# A nanobody against a Mitsuokella DUF370 domain-containing protein

Target, the DUF370 domain-containing protein from Mitsuokella: MFLHLGSGVSVRTKDVIAIHDYTLFAAGDGIDYFGRLKEKKKIVDVTGGEDEPKSLVLTADLAYLSILSATTLANRTRLAWDKG

Starting nanobody, numbered sequentially along the chain: EVQLVESGGGLVQAGDSLRLSCTASGRGLRIYLMAWFRQAPGKEREFVSVINPSGGRTDYADSVRGRFSISADSAKNTVYLQMNSLKPEDTAVYYCAVASSIIDPDSPPHEVDLHWGQGTQVTVSS

Predicted complex (target, then binder):
């Protein structure tokens, strides 16, 4: 099962570790968290350029900035499980 | 490559104001967050303020809240820190931090990086 993140990018739903609301990063601890995450994995923008990110999707290998909300992606992950 | 240019530091007296600026440049640059940190001698670097330039959302360390104000000019990729009512304990090297990417629409996904300025000294005497 795949979760589509935007810009033609998909990940396996079983590889998703966490889905964060993007507004987390506009707060003090968010910049510190961003820095620590960059030390361990690449962060990539899959928003398509001009739209503001709404979520960060964390996997073992990469972290993704997506225009889809954390709520939307979480719901799609649950629906993918139900269709199994 | 992303380049950061900081300015506005100096020597002032307690109660004075200073305005710092940091300009990020790069072809195809997309900026997600801009922030200020500071490091006093013998102390760890600490968070001062952050802005999301596209949404206007801001936050501040408690030690500066009400005295410092962060703002951005998105057209110029520039963040400002207005520092009012300065105190000797505000003495530090101030660093700009920018989370950004270089966007090529034909080559997604684009890596997001965090860049740090070289720092600008602020000294507040009594």
């Amino acid at each position: 099962m795949f979760l589509h993140l935007g810009s033609g990018v998909s990940v396996r739903t079983k590889d998703v570790i966490a889905i964060h609301d993007y507004t987390l990063f506009a707060a003090g601890d968010g910049i510190d968290y961003f820095g620590r995450l960059k030390e361990k994995k690449k962060i990539v923008d899959v928003t398509g350029g001009e739209d503001e990110p709404k979520s960060l999707v964390l996997t073992a290998d990469l972290a993704y900035l997506s225009i889809l909300s954390a709520t939307t992606l979480a719901n799609r992950t649950r629906l993918a499980w139900d269709k199994g | 490559e992303v380049q950061l240019v900081e300015s506005g530091g100096g020597l002032v007296q307690a109660g004075d104001s200073l305005r710092l600026s940091c300009t990020a440049s790069g072809r195809g640059l997309r900026i997600y967050l801009m922030a200020w940190f500071r490091q006093a001698p013998g102390k760890e670097r600490e968070f001062v303020s952050v802005i999301n330039p596209s949404g206007g959302r801001t936050d501040y360390a408690d030690s500066v809240r009400g005295r410092f104000s962060i703002s951005a000019d998105s057209a110029k990729n520039t963040v400002y820190l207005q520092m009012n009512s300065l105190k000797p304990e505000d003495t530090a090297v101030y660093y700009c931090a920018v989370a950004s990417s270089i966007i090529d629409p034909d080559s997604p996904p684009h890596e997001v990086d965090l860049h740090w300025g070289q720092g600008t000294q602020v000294t507040v005497s009594s």

Every structure and binding outcome in this document comes from computation rather than experiment.

## CDR3 beside the target's V44 to G48 stretch

Round 1 changed the binder's CDR3 with P108H, and the calculation was indifferent to it. Neither proline nor histidine held a steady contact with the target, so the new ring apparently had little to work with. Elsewhere, binder R57 lost its contact with target T23. The starting design remained the reference.

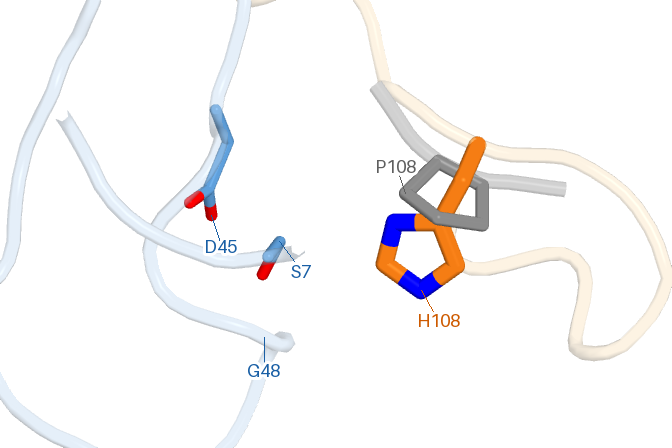
P108H near target S7, D45 and G48, with the old side chain in gray, the new one in orange and target residues in blue. Here and below, any dashes link polar atoms that lie close in one sampled model; the description keeps to bonds found in a majority of the models.

Round 2 made P109V at the next position, and the modelled interaction got stronger. The proline had rested against target V44 alone, whereas the valine reached both V44 and V46. These two side chains offer a small nonpolar surface, and a branched hydrocarbon plausibly covered it better than the proline ring did. P109V was carried forward as the new reference.

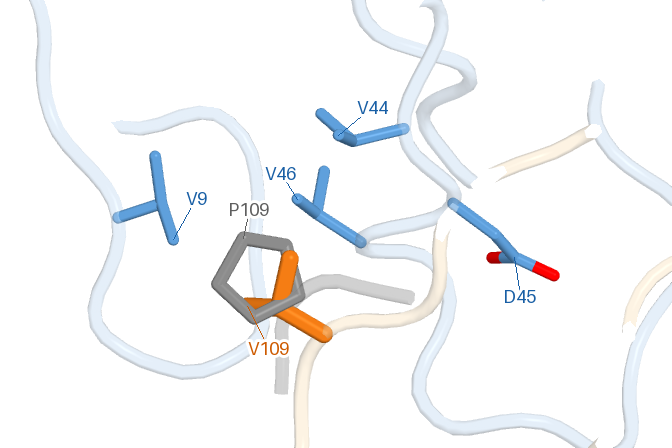
P109V with target V9, V44, D45 and V46.

## Around the target's D45 to E52 segment

In round 3, N52W in CDR2 underperformed in silico and was dropped. The binder's asparagine had formed a hydrogen bond with target E52. Tryptophan gave that up and lay against target Y22, F25 and A26 instead. Its neighbors shifted too: binder Y32 gained a backbone hydrogen bond to target Y22 and binder F47 picked up A27, but binder L33 lost A26 and I31, and binder D59 lost its packing against A27. The large ring seems to have won its contacts at the expense of a polar bond and an existing fit.

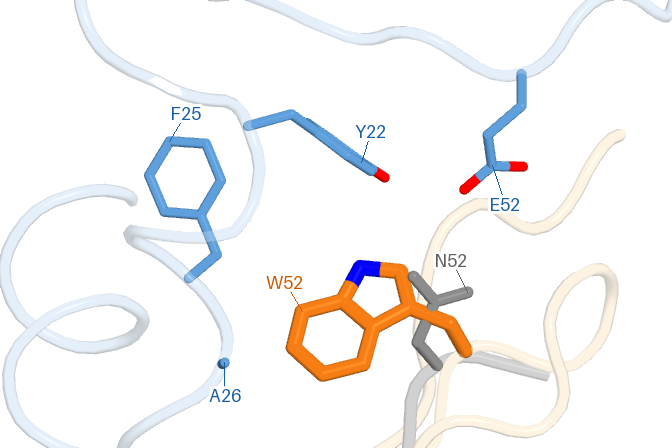
N52W with target Y22, F25, A26 and E52.

Round 4 tried R30W in CDR1, which left the predicted interaction about as strong as before. Arginine had made a salt bridge with target D45, hydrogen bonded to T47 and the D51 backbone, and lain against G49. Tryptophan replaced this network with packing along target G49, E50 and D51. Binder L33 also lost target A26, and binder S54 lost its hydrogen bond to target E52. The broad ring may have made up for the missing polar bonds, but with no net gain R30 stayed.

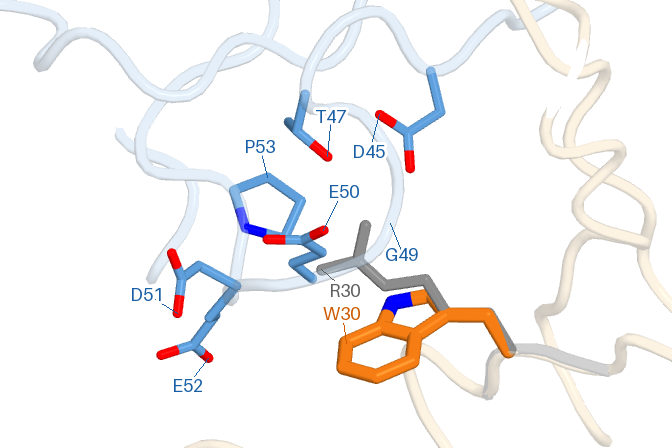
R30W with target D45, T47 and G49 through P53.

H110R, in CDR3, came in round 5 and performed on a par with the reference in silico. Histidine had been linked to target D45 by a backbone-to-backbone hydrogen bond. Arginine kept that link, added packing and a salt bridge with D45, and hydrogen bonded to T47 and the G49 backbone, while binder V112 lost its packing against target V44. Binder R30 already engaged these new partners, so a second arginine may have been redundant. The change was not kept.

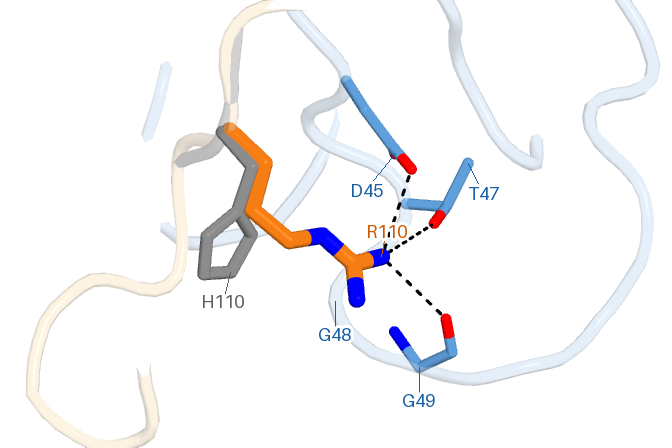
H110R with target D45, T47, G48 and G49.

## The surface facing target I31

Round 6 introduced A97S at the base of CDR3, and the calculation neither favored nor disfavored it. Alanine and serine both only grazed target I31. The added hydroxyl was apparently small enough to fit but found no partner on the target, and the reference was unchanged.

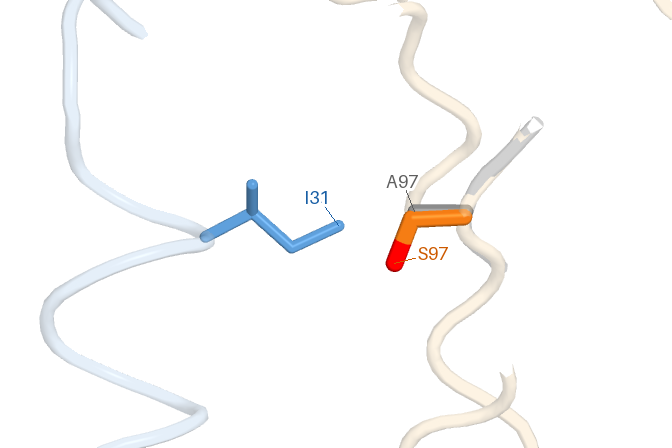
A97S with target I31.

Round 7 placed A35L in CDR1, a change predicted to destabilize the complex severely. Alanine had hardly reached target I31. Leucine packed against it, but binder L33 lost its own contact with that residue. Although leucine and isoleucine are chemically well matched, the likely problem was space, with the larger side chain crowding a spot that its neighbor already served. A35 was retained.

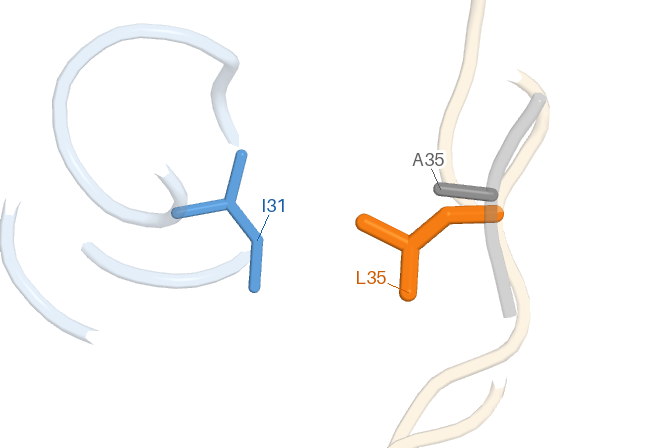
A35L with target I31.

## CDR1 against target D45, P53 and L65

With Y32A in round 8, the modelled interaction became much weaker. The binder's tyrosine had hydrogen bonded to target D45 while packing against D45, P53 and L65. Alanine kept none of this and made only a backbone hydrogen bond to target Y22. Binder R30 also lost its bond to target T47, and binder L114 came away from target F34. New contacts from binder S54 to target E52 and from binder P108 to target S7 did not compensate. Tyrosine probably suited the site because it combines a ring for the nonpolar residues with a hydroxyl for the aspartate, and it stayed.

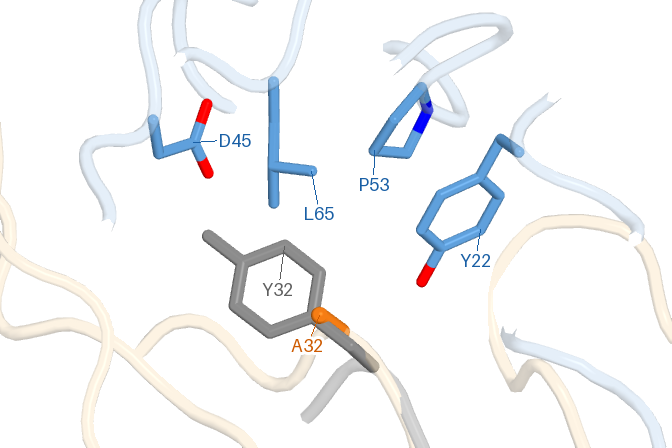
Y32A with target Y22, D45, P53 and L65.

## Target F34 and the edges of the interface

Round 9 brought A99V to CDR3, and the design outperformed the reference in silico. Both alanine and valine packed against target F34, so no new partner was involved. The two extra methyl groups probably filled the space beside the aromatic ring more snugly. The design carrying A99V+P109V became the reference.

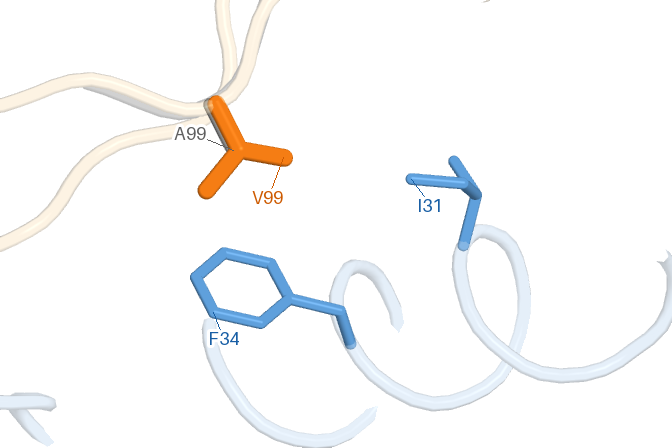
A99V with target I31 and F34.

In round 10, G55S in CDR2 made no appreciable difference to the modelled interaction. Neither glycine nor serine had a lasting contact with the target, consistent with a loop position outside the binding surface. Glycine was kept.

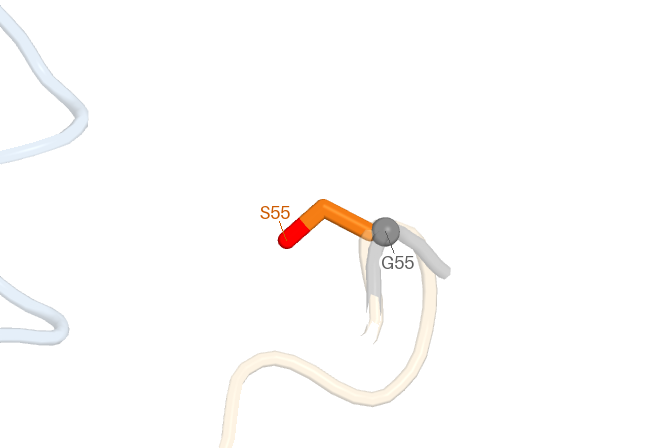
G55S, with no target residue close enough to be drawn.

The calculation was similarly neutral on I103L, the CDR3 change of round 11. Isoleucine had no steady target contact, and leucine merely brushed target G49. Rearranging a hydrocarbon side chain this far out apparently buried too little to matter, and the change was not adopted.

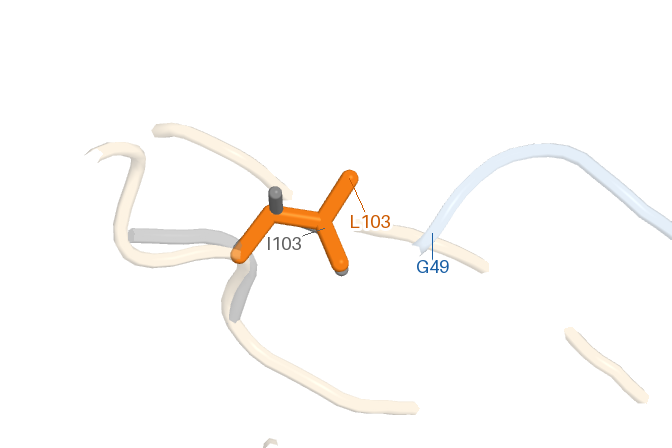
I103L with target G49.

Round 12 tested V99D, which the calculation strongly disfavored. Aspartate still lay against target F34, as valine had. Farther away, binder R30 gained packing against target G49, and binder D59 lost its hydrogen bond to the target's G28 backbone. The likeliest cause was the charge: a carboxylate pressed against a phenyl ring gives up water without gaining a polar partner. V99 stayed.

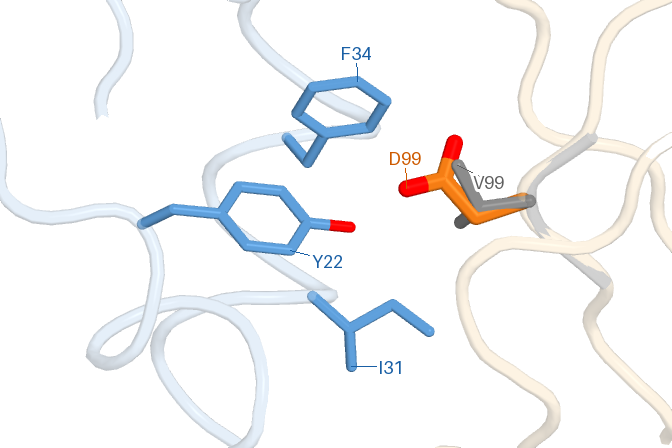
V99D with target Y22, I31 and F34.

## The target's T23 to I31 region

L33I, made in CDR1 in round 13, was predicted neither to stabilize nor to destabilize the complex. Isoleucine touched the same target residues as leucine: F25, A26 and I31. This nonpolar patch seemed to accept either branching pattern at equal size, and the reference kept L33.

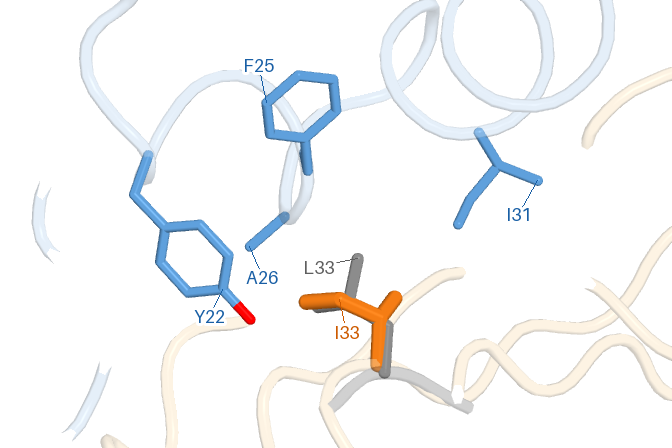
L33I with target Y22, F25, A26 and I31.

Round 14 put R57P into CDR2, and the modelled interaction held roughly level. Arginine had leaned on target T23 without forming a salt bridge, while proline only skimmed target A26. Binder V112 also lost its backbone hydrogen bond to target K38. The even result suggested that the arginine's contact contributed little, but proline was not carried forward.

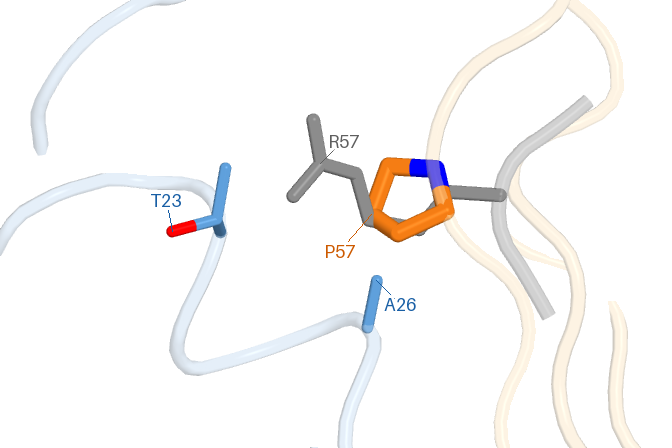
R57P with target T23 and A26.

## CDR3 and CDR2 near target S7, F34 and E52

In round 15, P108D matched the reference in silico and was set aside. In this background the binder's proline made only glancing contact with target S7, D45, V46 and G48, and aspartate did the same. Together with the histidine of round 1, this suggested a position too loosely engaged for its chemistry to count for much.

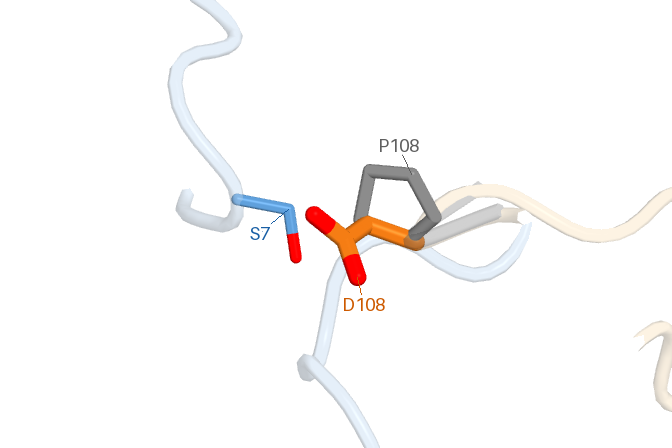
P108D with target S7.

Round 16 examined V99T, and predicted binding was essentially unchanged. Threonine packed against target F34 just as valine did. It has nearly the same branched shape, with a hydroxyl in place of one methyl group. Across the alanine, valine, aspartate and threonine variants, the site appeared to reward a compact branched side chain and to tolerate some polarity, though not a negative charge. Valine remained.

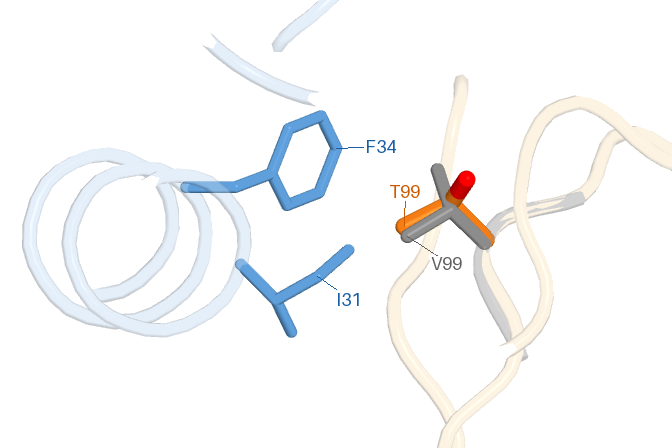
V99T with target I31 and F34.

S54G in CDR2, the change of round 17, left the calculation without a preference. The binder's serine had hydrogen bonded to target E52, which glycine scarcely touched. That bond may have been worth little because water competes for it, or because binder N52 offered the same glutamate another partner. The reference stood.

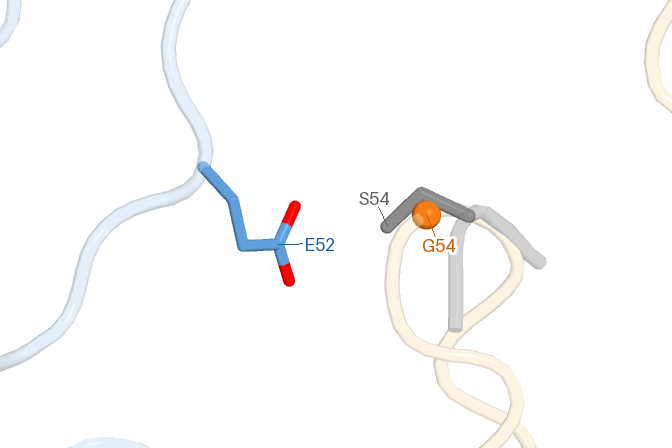
S54G with target E52.

## The resulting design

The best design overall carried A99V+P109V. It far outperformed the starting nanobody in silico, and its interface was predicted with confidence. Its model also showed the binder's framework residues F37 and R45 engaging target D32, by packing and a salt bridge respectively, though neither contact could be traced to one particular change.

Final sequence: EVQLVESGGGLVQAGDSLRLSCTASGRGLRIYLMAWFRQAPGKEREFVSVINPSGGRTDYADSVRGRFSISADSAKNTVYLQMNSLKPEDTAVYYCAVVSSIIDPDSPVHEVDLHWGQGTQVTVSS

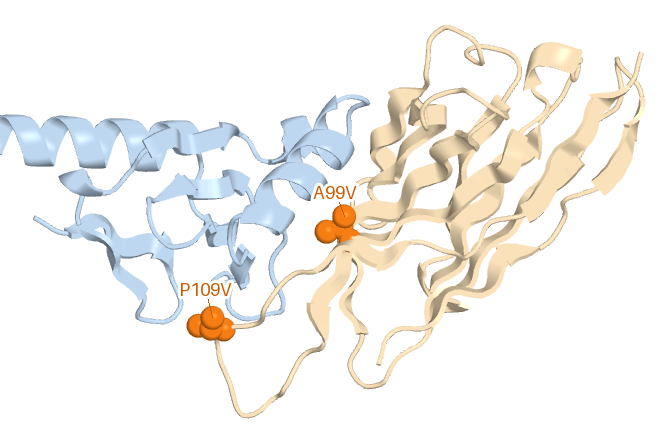
The whole final complex, with the target in pale blue, the binder in pale orange and the side chains that differ from the start as orange spheres.

## What the predictions favor for this target

The predictions favored modest, well-fitted packing at two CDR3 sites. Binder position 109 did better with valine, which spanned target V44 and V46. Position 99, against target F34, preferred a small branched side chain, with threonine about as good as valine.

In CDR1, the models favored keeping Y32, whose ring and hydroxyl served target D45, P53 and L65. Position 33 accepted leucine or isoleucine against target F25, A26 and I31, and position 35 did best left small. In CDR2, N52 bonding to target E52 was preferred to a bulky aromatic.

The modelled interface also rested on CDR3 backbone bonds from H110 to target D45 and from V112 to target I43, on salt bridges from E111 and D113 to target K38, and on V112 and L114 packing against target F34. Positions 111 to 114 were never varied, so their importance was inferred from contacts alone. Binder positions 30, 54, 55, 57, 97, 103, 108 and 110 tolerated the substitutions tried, without predicted gain.

The calculations argued against a negative charge beside target F34, extra bulk at binder positions 35 and 52, and removal of the tyrosine at 32. They also gave no reward for a second arginine at target D45: new contacts appeared to help only when they neither duplicated nor displaced those already present.